# Editing a minibinder against ribonuclease VapC

The target is bacterial ribonuclease VapC: MIFDTDIFIWVQRGNVKAAKLMEAVEERSLSVQTYMELLQGAQNKKQHLQIKDFLMTFNFRVLPFTENIGHRACVYLEGYTLSNGIRVGDAIVAATATENNLTLVSSNAKHFRPIKELKLKIFKP

The starting binder is: MLYALFTMRVRTAEERERALELAFRLLERYDATGGAGFDEDELQAVEYVREHAEELRAEREARRAQ

The two are predicted to dock like this:
């Protein structure tokens, strides 16, 4: 499974349901877009290290950008920005999930639901 | 994120060794500072690690003997 930023935020807040969801998954992944968003949200070097330590300890795979991911993200923005308000970060994450044939876990149904080829699991905290 | 790190189930001995080392580094920093500068996540993690300290120390010693 590939996890969106909001799932990691729920884990940071001590949400047991989010932590158990991550525990149950054998192959845990995140987009490099999500990794950058987590780092951007951190306020100091200590918080950067905590993010890195968590991802390393639980063997999360950071999935890179590729040419195909970039192209697919553009297609998603062209199709869904005006109708559903999809943002650049969401488009990249959805494209990463689709190109890697992974189920995306997110709390955000509005932005992702119109993408029919996307395997989507909605997390409710 | 430290609380989740110590409470989530690990799958490999290597992952567990990393978590144990982080737990004891946290305790050392807490003891040296009295908790000064710790945020809510760190304080919650300290509470967990201190509550389980005897078990964690025994596990660390067992792994070092191998």
């Amino acid at each position: 499974m590939i996890f969106d930023t909001d799932i990691f935020i729920w884990v940071q807040r001590g949400n047991v349901k989010a932590a158990k969801l991550m525990e149950a998954v054998e192959e845990r992944s995140l987009s490099v877009q999500t990794y950058m968003e987590l780092l951007q949200g951190a306020q100091n070097k200590k918080q950067h290290l905590q993010i890195k330590d968590f991802l390393m300890t639980f063997n999360f795979r950071v999935l890179p950008f590729t040419e195909n991911i970039g192209h697919r993200a553009c297609v998603y923005l062209e199709g869904y920005t005006l109708s559903n308000g999809i943002r650049v970060g969401d488009a990249i994450v959805a494209a990463t999930a689709t190109e890697n044939n992974l189920t995306l876990v997110s709390s955000n149904a509005k932005h992702f639901r119109p993408i029919k080829e996307l395997k989507l699991k909605i997390f409710k905290p | 994120m430290l609380y989740a790190l110590f409470t989530m189930r690990v799958r490999t001995a290597e992952e567990r060794e990393r978590a144990l080392e982080l737990a004891f580094r946290l305790l050392e920093r807490y003891d040296a500072t009295g908790g000064a500068g710790f945020d809510e996540d760190e304080l919650q993690a300290v509470e967990y690690v201190r509550e389980h300290a005897e078990e964690l120390r025994a596990e660390r010693e067992a792994r070092r003997a191998q």

All structures and binding outcomes here are predicted by computation, and none comes from a laboratory measurement.

## Methionine 1 to threonine, glutamate 42 to tyrosine

If Thr1 and Tyr42 are engineered into this binder, the target is predicted to find it a looser partner. In the starting design, our baseline, Met1 nestles against target Phe8, Gln12, Ile51 and Phe54, while Glu42 in helix 3 forms a salt bridge with target Lys46. The candidate has no reliable pose, so I can only infer that the shorter side chain, the lost charge or both are responsible.

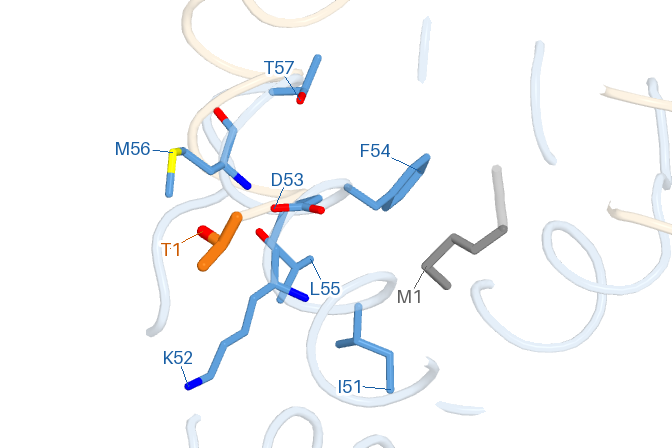
Methionine 1 to threonine, overlaid on the baseline pose near target Ile51 and Phe54, with the old side chain gray, the new one orange and target residues blue. Throughout, dashed lines are the polar contacts of just the one model drawn; the text follows the consensus of the predictions, so the two can differ.

## Methionine 8 to phenylalanine, alanine 65 to arginine

For this binder, introducing Phe8 and Arg65 hinders predicted binding. Its loop residue Met8 lies among target Ala19, Met22, Glu23, Phe54 and Phe58, whereas Ala65 in helix 3 makes no lasting contact. A rigid ring may fit that patch less well than flexible methionine, though the candidate's placement is too uncertain to tell.

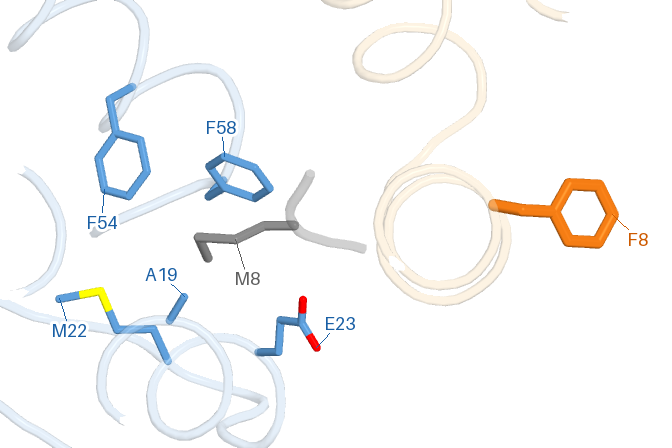
Methionine 8 to phenylalanine, overlaid on the baseline pose beside target Met22, Phe54 and Phe58.

## Valine 10 to proline, glutamine 44 to arginine

With Pro10 and Arg44, predicted binding is far better than the baseline's, and both edits carry forward. In the binder's loop, Val10 rests on target Phe58, which proline only grazes. In helix 3, Gln44 has no stable partner, and arginine just reaches target Gly14. These contacts hardly explain so large a gain, although proline may hold the loop in a useful shape.

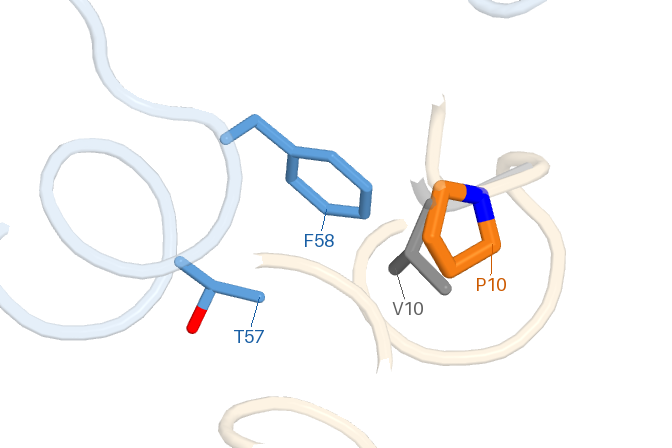
Valine 10 to proline, beside target Thr57 and Phe58.

## Methionine 1 to phenylalanine, glutamate 15 to glutamine

It seems that Phe1 and Gln15, placed in the new baseline, are highly unfavorable to modelled binding. The first puts a ring where the binder's methionine fits among target Phe8, Ile51 and Phe54. The second neutralizes Glu15 in helix 2, which pairs with target Arg28 and leans on Thr57 and Phe58. Either could matter, and no dependable pose emerges to separate them.

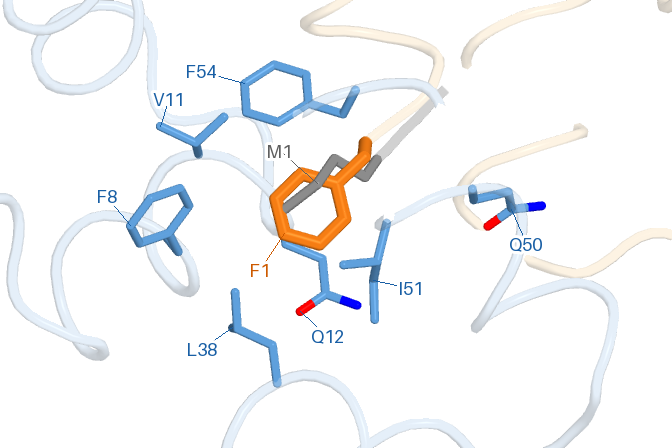
Methionine 1 to phenylalanine, among target Phe8, Gln12, Ile51 and Phe54.

## Leucine 5 to glutamine, alanine 19 to valine

If the binder takes Gln5 and Val19, the target is expected to hold it much more loosely. Leu5 in helix 1 covers target Asp53, Phe54, Thr57 and Phe58, and glutamine keeps all but Thr57. Val19 in helix 2 brushes target Phe58 as well as the Thr57 that alanine skims.

Binder Glu15 and Leu22 also lose packing, although Asp39 gains a salt bridge to target Lys46. I suspect that a polar amide is costly to bury against the phenylalanines.

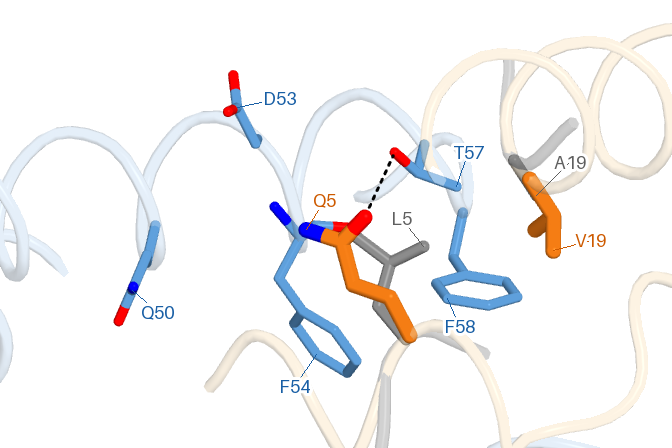
Leucine 5 to glutamine and alanine 19 to valine, with target Asp53, Phe54, Thr57 and Phe58.

## Leucine 2 to lysine, leucine 5 to serine

Putting Lys2 and Ser5 into helix 1 severely hinders predicted binding. In the baseline, Leu2 lies against target Gln50, and Leu5 against the neighboring aromatic patch. The candidate cannot be placed with confidence, plausibly because a charged chain and a small hydroxyl group strip this helix of much of its hydrophobic face.

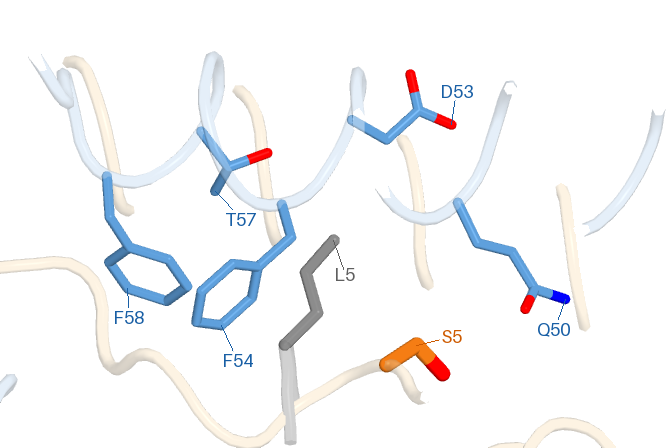
Leucine 5 to serine, overlaid on the baseline pose near target Phe54, Thr57 and Phe58.

## Leucine 2 to proline, leucine 22 to alanine

Computed binding with Pro2 and Ala22 is far worse than the baseline's. The binder gives up the leucines that meet target Gln50 and Asp53, respectively. Proline could alter the start of helix 1, and alanine may be too short to reach from helix 2, but there is no trustworthy pose to check either idea.

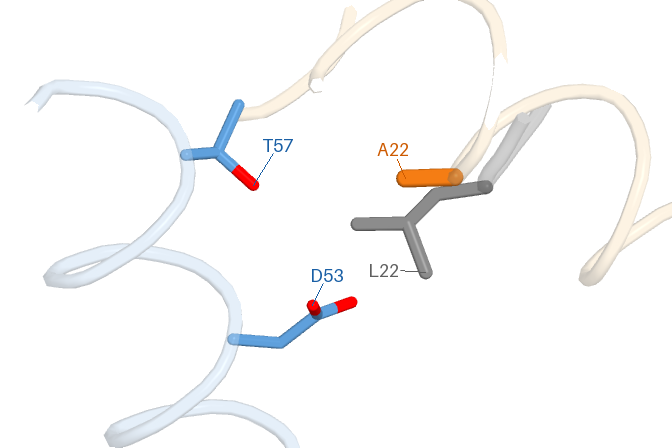
Leucine 22 to alanine, near target Asp53 and Thr57.

## Threonine 7 to tyrosine, leucine 22 to phenylalanine

Tyr7 and Phe22, placed in the baseline, appear strongly unfavorable to predicted binding. Binder Thr7 in helix 1 has no persistent contact to lose, while Leu22 sits against target Asp53. Either aromatic ring might crowd the interface or disturb the binder's own fold; the candidate's position remains unresolved.

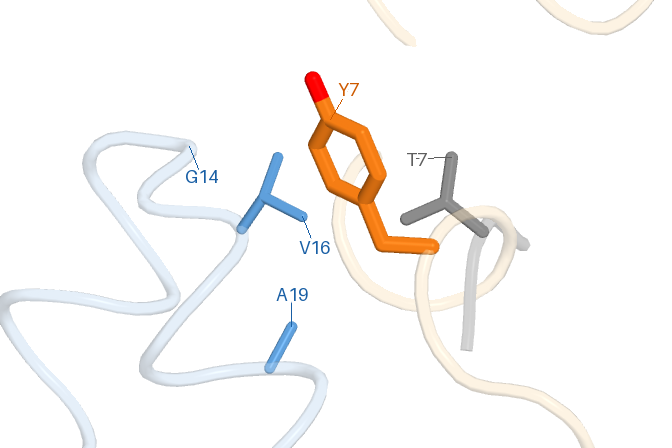
Threonine 7 to tyrosine, near target Gly14, Val16 and Ala19.

## Arginine 9 to lysine, leucine 22 to proline

With Lys9 and Pro22 built in, the binder is predicted to be a much looser partner. Lysine preserves the loop's packing against target Glu23 and adds a backbone hydrogen bond to it. Pro22 only skims target Asp53 and Thr57, and binder Glu15 slips off Thr57, though binder Arg25 gains a salt bridge to Asp53. Proline is the likelier cause, since it lacks the backbone amide hydrogen that helix 2 would use.

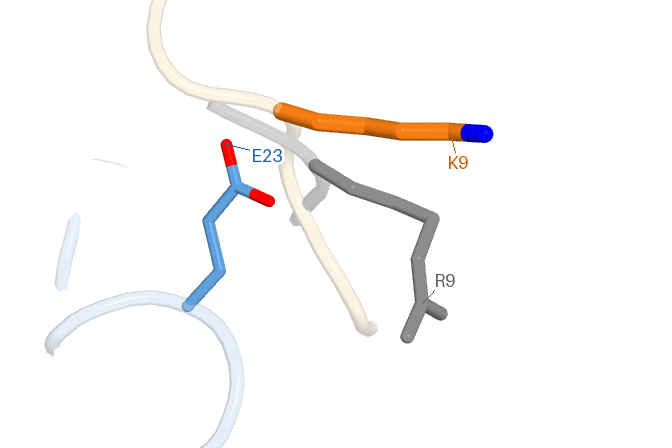
Arginine 9 to lysine, beside target Glu23.

## Leucine 5 to lysine, methionine 8 to alanine

For this binder, Lys5 with Ala8 greatly hinders modelled binding. Both original side chains contact target Phe54 and Phe58. No convincing pose is found, as one might expect when a charge is aimed at an oily surface and a neighbor covering that surface shrinks to a methyl group.

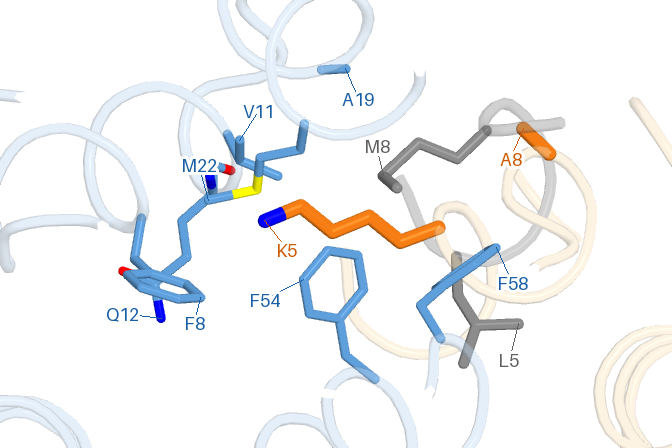
Leucine 5 to lysine and methionine 8 to alanine, overlaid on the baseline pose near target Met22, Phe54 and Phe58.

## Glutamate 15 to glutamine, alanine 19 to valine

Predicted binding with Gln15 and Val19 is better than the baseline's, so both edits are kept. Binder position 15 trades its salt bridge to target Arg28, and its packing on Thr57 and Phe58, for a hydrogen bond to Asn59. Val19 lightly touches target Thr57 and Phe58, while binder Leu5 leaves Thr57.

The contacts do not reveal which edit helps. Each has already appeared in a much poorer candidate, however, which points to Phe1 and Gln5 as the trouble in those pairs.

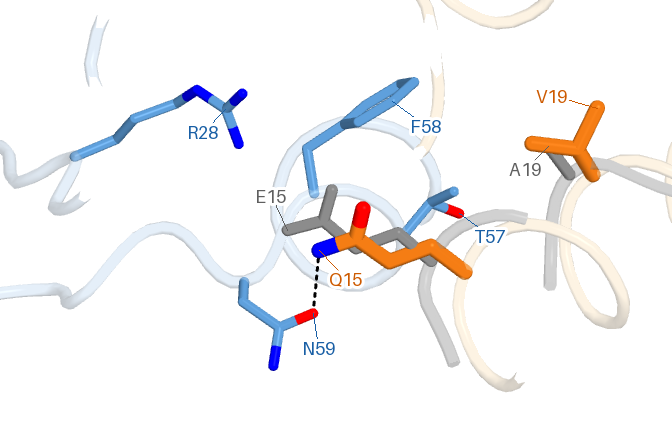
Glutamate 15 to glutamine and alanine 19 to valine, with target Arg28, Thr57, Phe58 and Asn59.

## Methionine 1 to phenylalanine, leucine 22 to lysine

It seems that Phe1 and Lys22 are very unfavorable to computed binding in this baseline. Phe1 keeps methionine's contacts with target Phe8, Gln12 and Phe54 and adds Val11 and Ile51. Lys22 stays against target Asp53 and forms a salt bridge, while binder Arg18 loses its own bridge there and bonds to the backbone of target Met56 and Thr57.

The added contacts do not account for the decline. Perhaps the ring fits awkwardly, or lysine displaces a better partner for the aspartate.

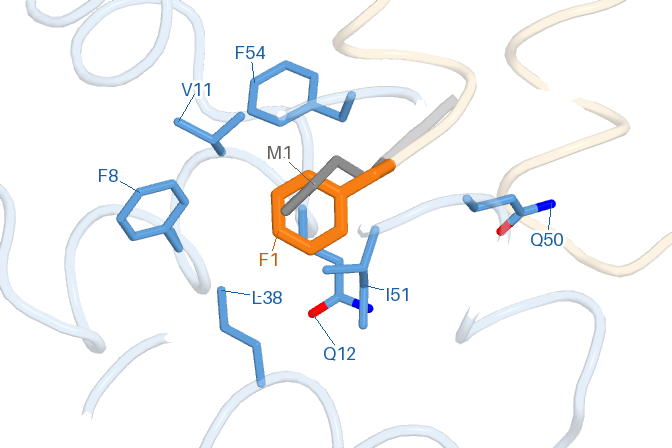
Methionine 1 to phenylalanine, with target Phe8, Val11, Gln12, Ile51 and Phe54.

## Arginine 9 to threonine, arginine 44 to glutamate

If Thr9 and Glu44 enter the binder, the target is predicted to grip it less tightly. Threonine replaces Arg9's salt bridge to target Glu23 with hydrogen bonds. Glu44 loses arginine's light touch on target Arg13 and Gly14, and binder Leu5 comes off target Phe58. The loss of either positive charge could contribute.

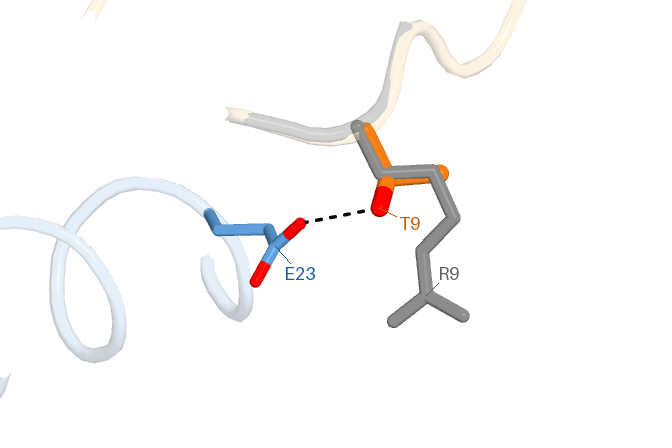
Arginine 9 to threonine, beside target Glu23.

## Arginine 9 to tyrosine, arginine 18 to tyrosine

For this binder, Tyr9 with Tyr18 is about neutral for predicted binding, and the baseline stays. Tyr9 holds target Glu23 through a backbone hydrogen bond instead of a salt bridge. Tyr18 in helix 2 exchanges the bridge to target Asp53 for a hydrogen bond and packing. Helix 1 also rearranges its contacts, with binder Ala4 replacing Leu5 on target Phe54. Apparently these salt bridges can be traded for other interactions.

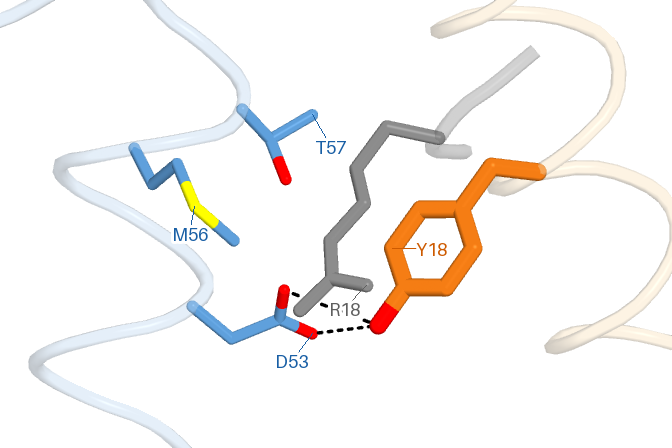
Arginine 18 to tyrosine, near target Asp53, Met56 and Thr57.

## Alanine 4 to leucine, arginine 11 to proline

Modelled binding with Leu4 and Pro11 falls far below the baseline's. Binder Ala4 in helix 1 just meets target Val11 and Phe54, so leucine may lack room. The loop's Arg11 rests on target Glu26 and hydrogen-bonds to the backbone of Glu23 and Ala24, and proline cannot donate such bonds. With the pose uncertain, both explanations are tentative.

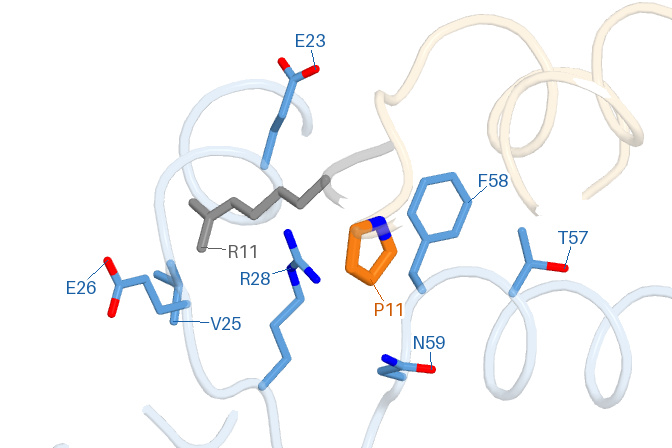
Arginine 11 to proline, near target Glu23, Glu26, Arg28 and Asn59.

## Glutamate 17 to leucine, arginine 63 to leucine

Leu17 and Leu63 appear favorable to predicted binding, and both join the baseline. Neither position, in helices 2 and 3 respectively, makes a steady target contact before or after. Elsewhere, binder Tyr3 gains target Gly14, Ala4 gains target Phe54, Leu5 moves from target Asp53 and Phe54 onto Thr57, and Arg9 loses its packing against target Glu23. Any benefit is presumably indirect, perhaps through leucine steadying the binder's helices.

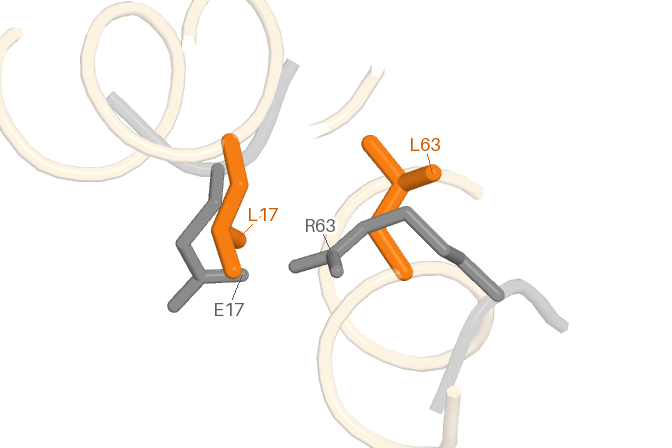
Glutamate 17 to leucine and arginine 63 to leucine, with the earlier binder overlaid on the new pose and no target residue close enough to draw.

## Leucine 5 to phenylalanine, arginine 11 to threonine

If Phe5 and Thr11 are engineered in, the target is expected to find the binder a far looser partner. The ring adds target Asp53 and Phe54 to leucine's Thr57 and Phe58. Thr11 hydrogen-bonds to target Asn59 and removes a positive charge near target Arg28, but forfeits arginine's bond to the Glu26 backbone. Binder Arg44 also lets go of target Arg13 and Gly14. The larger ring may shift the binder, or threonine may be too short to anchor the loop.

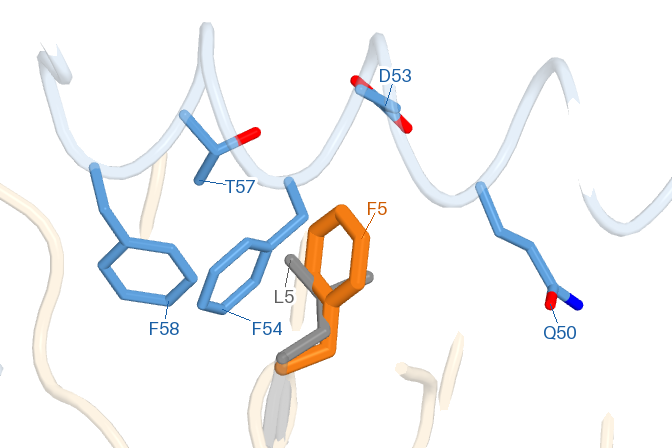
Leucine 5 to phenylalanine, against target Asp53, Phe54, Thr57 and Phe58.

## The resulting design

The best design overall is: MLYALFTMRPRTAEQRLRVLELAFRLLERYDATGGAGFDEDELRAVEYVREHAEELRAEREALRAQ

It carries valine 10 to proline, glutamate 15 to glutamine, glutamate 17 to leucine, alanine 19 to valine, glutamine 44 to arginine and arginine 63 to leucine. Its interface is modelled with confidence, and its predicted binding is far better than the starting binder's.

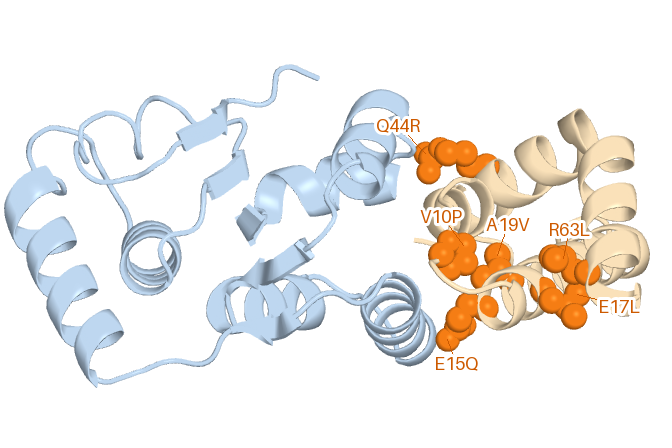
The whole final complex, with the target pale blue, the binder pale orange and side chains that differ from the start as orange spheres.

## What VapC wants from a binder

The predictions favor nonaromatic, hydrophobic side chains over the target's phenylalanines: binder Met1 against target Phe8, Ile51 and Phe54, Leu5 against target Thr57 and Phe58, and Met8 against target Met22, Phe54 and Phe58. A small Ala4 and the loop's Pro10 complete that cover.

Around it, they favor long polar side chains. Binder Arg11 and Arg44 hydrogen-bond to the target backbone, while acidic Asp39 and Glu42 pair with target Lys46. Binder Arg9 and Arg18 meet target Glu23 and Asp53, though tyrosines at both positions do about as well.

Because the edits come in pairs, individual preferences remain inferences. Still, the predictions argue against polar residues or phenylalanine at binder position 5, against shrinking Met1 or Met8 or making them aromatic, and against shortening Arg11. They also favor keeping Leu22: it makes no steady target contact in the final model, yet every candidate that replaces it fares far worse.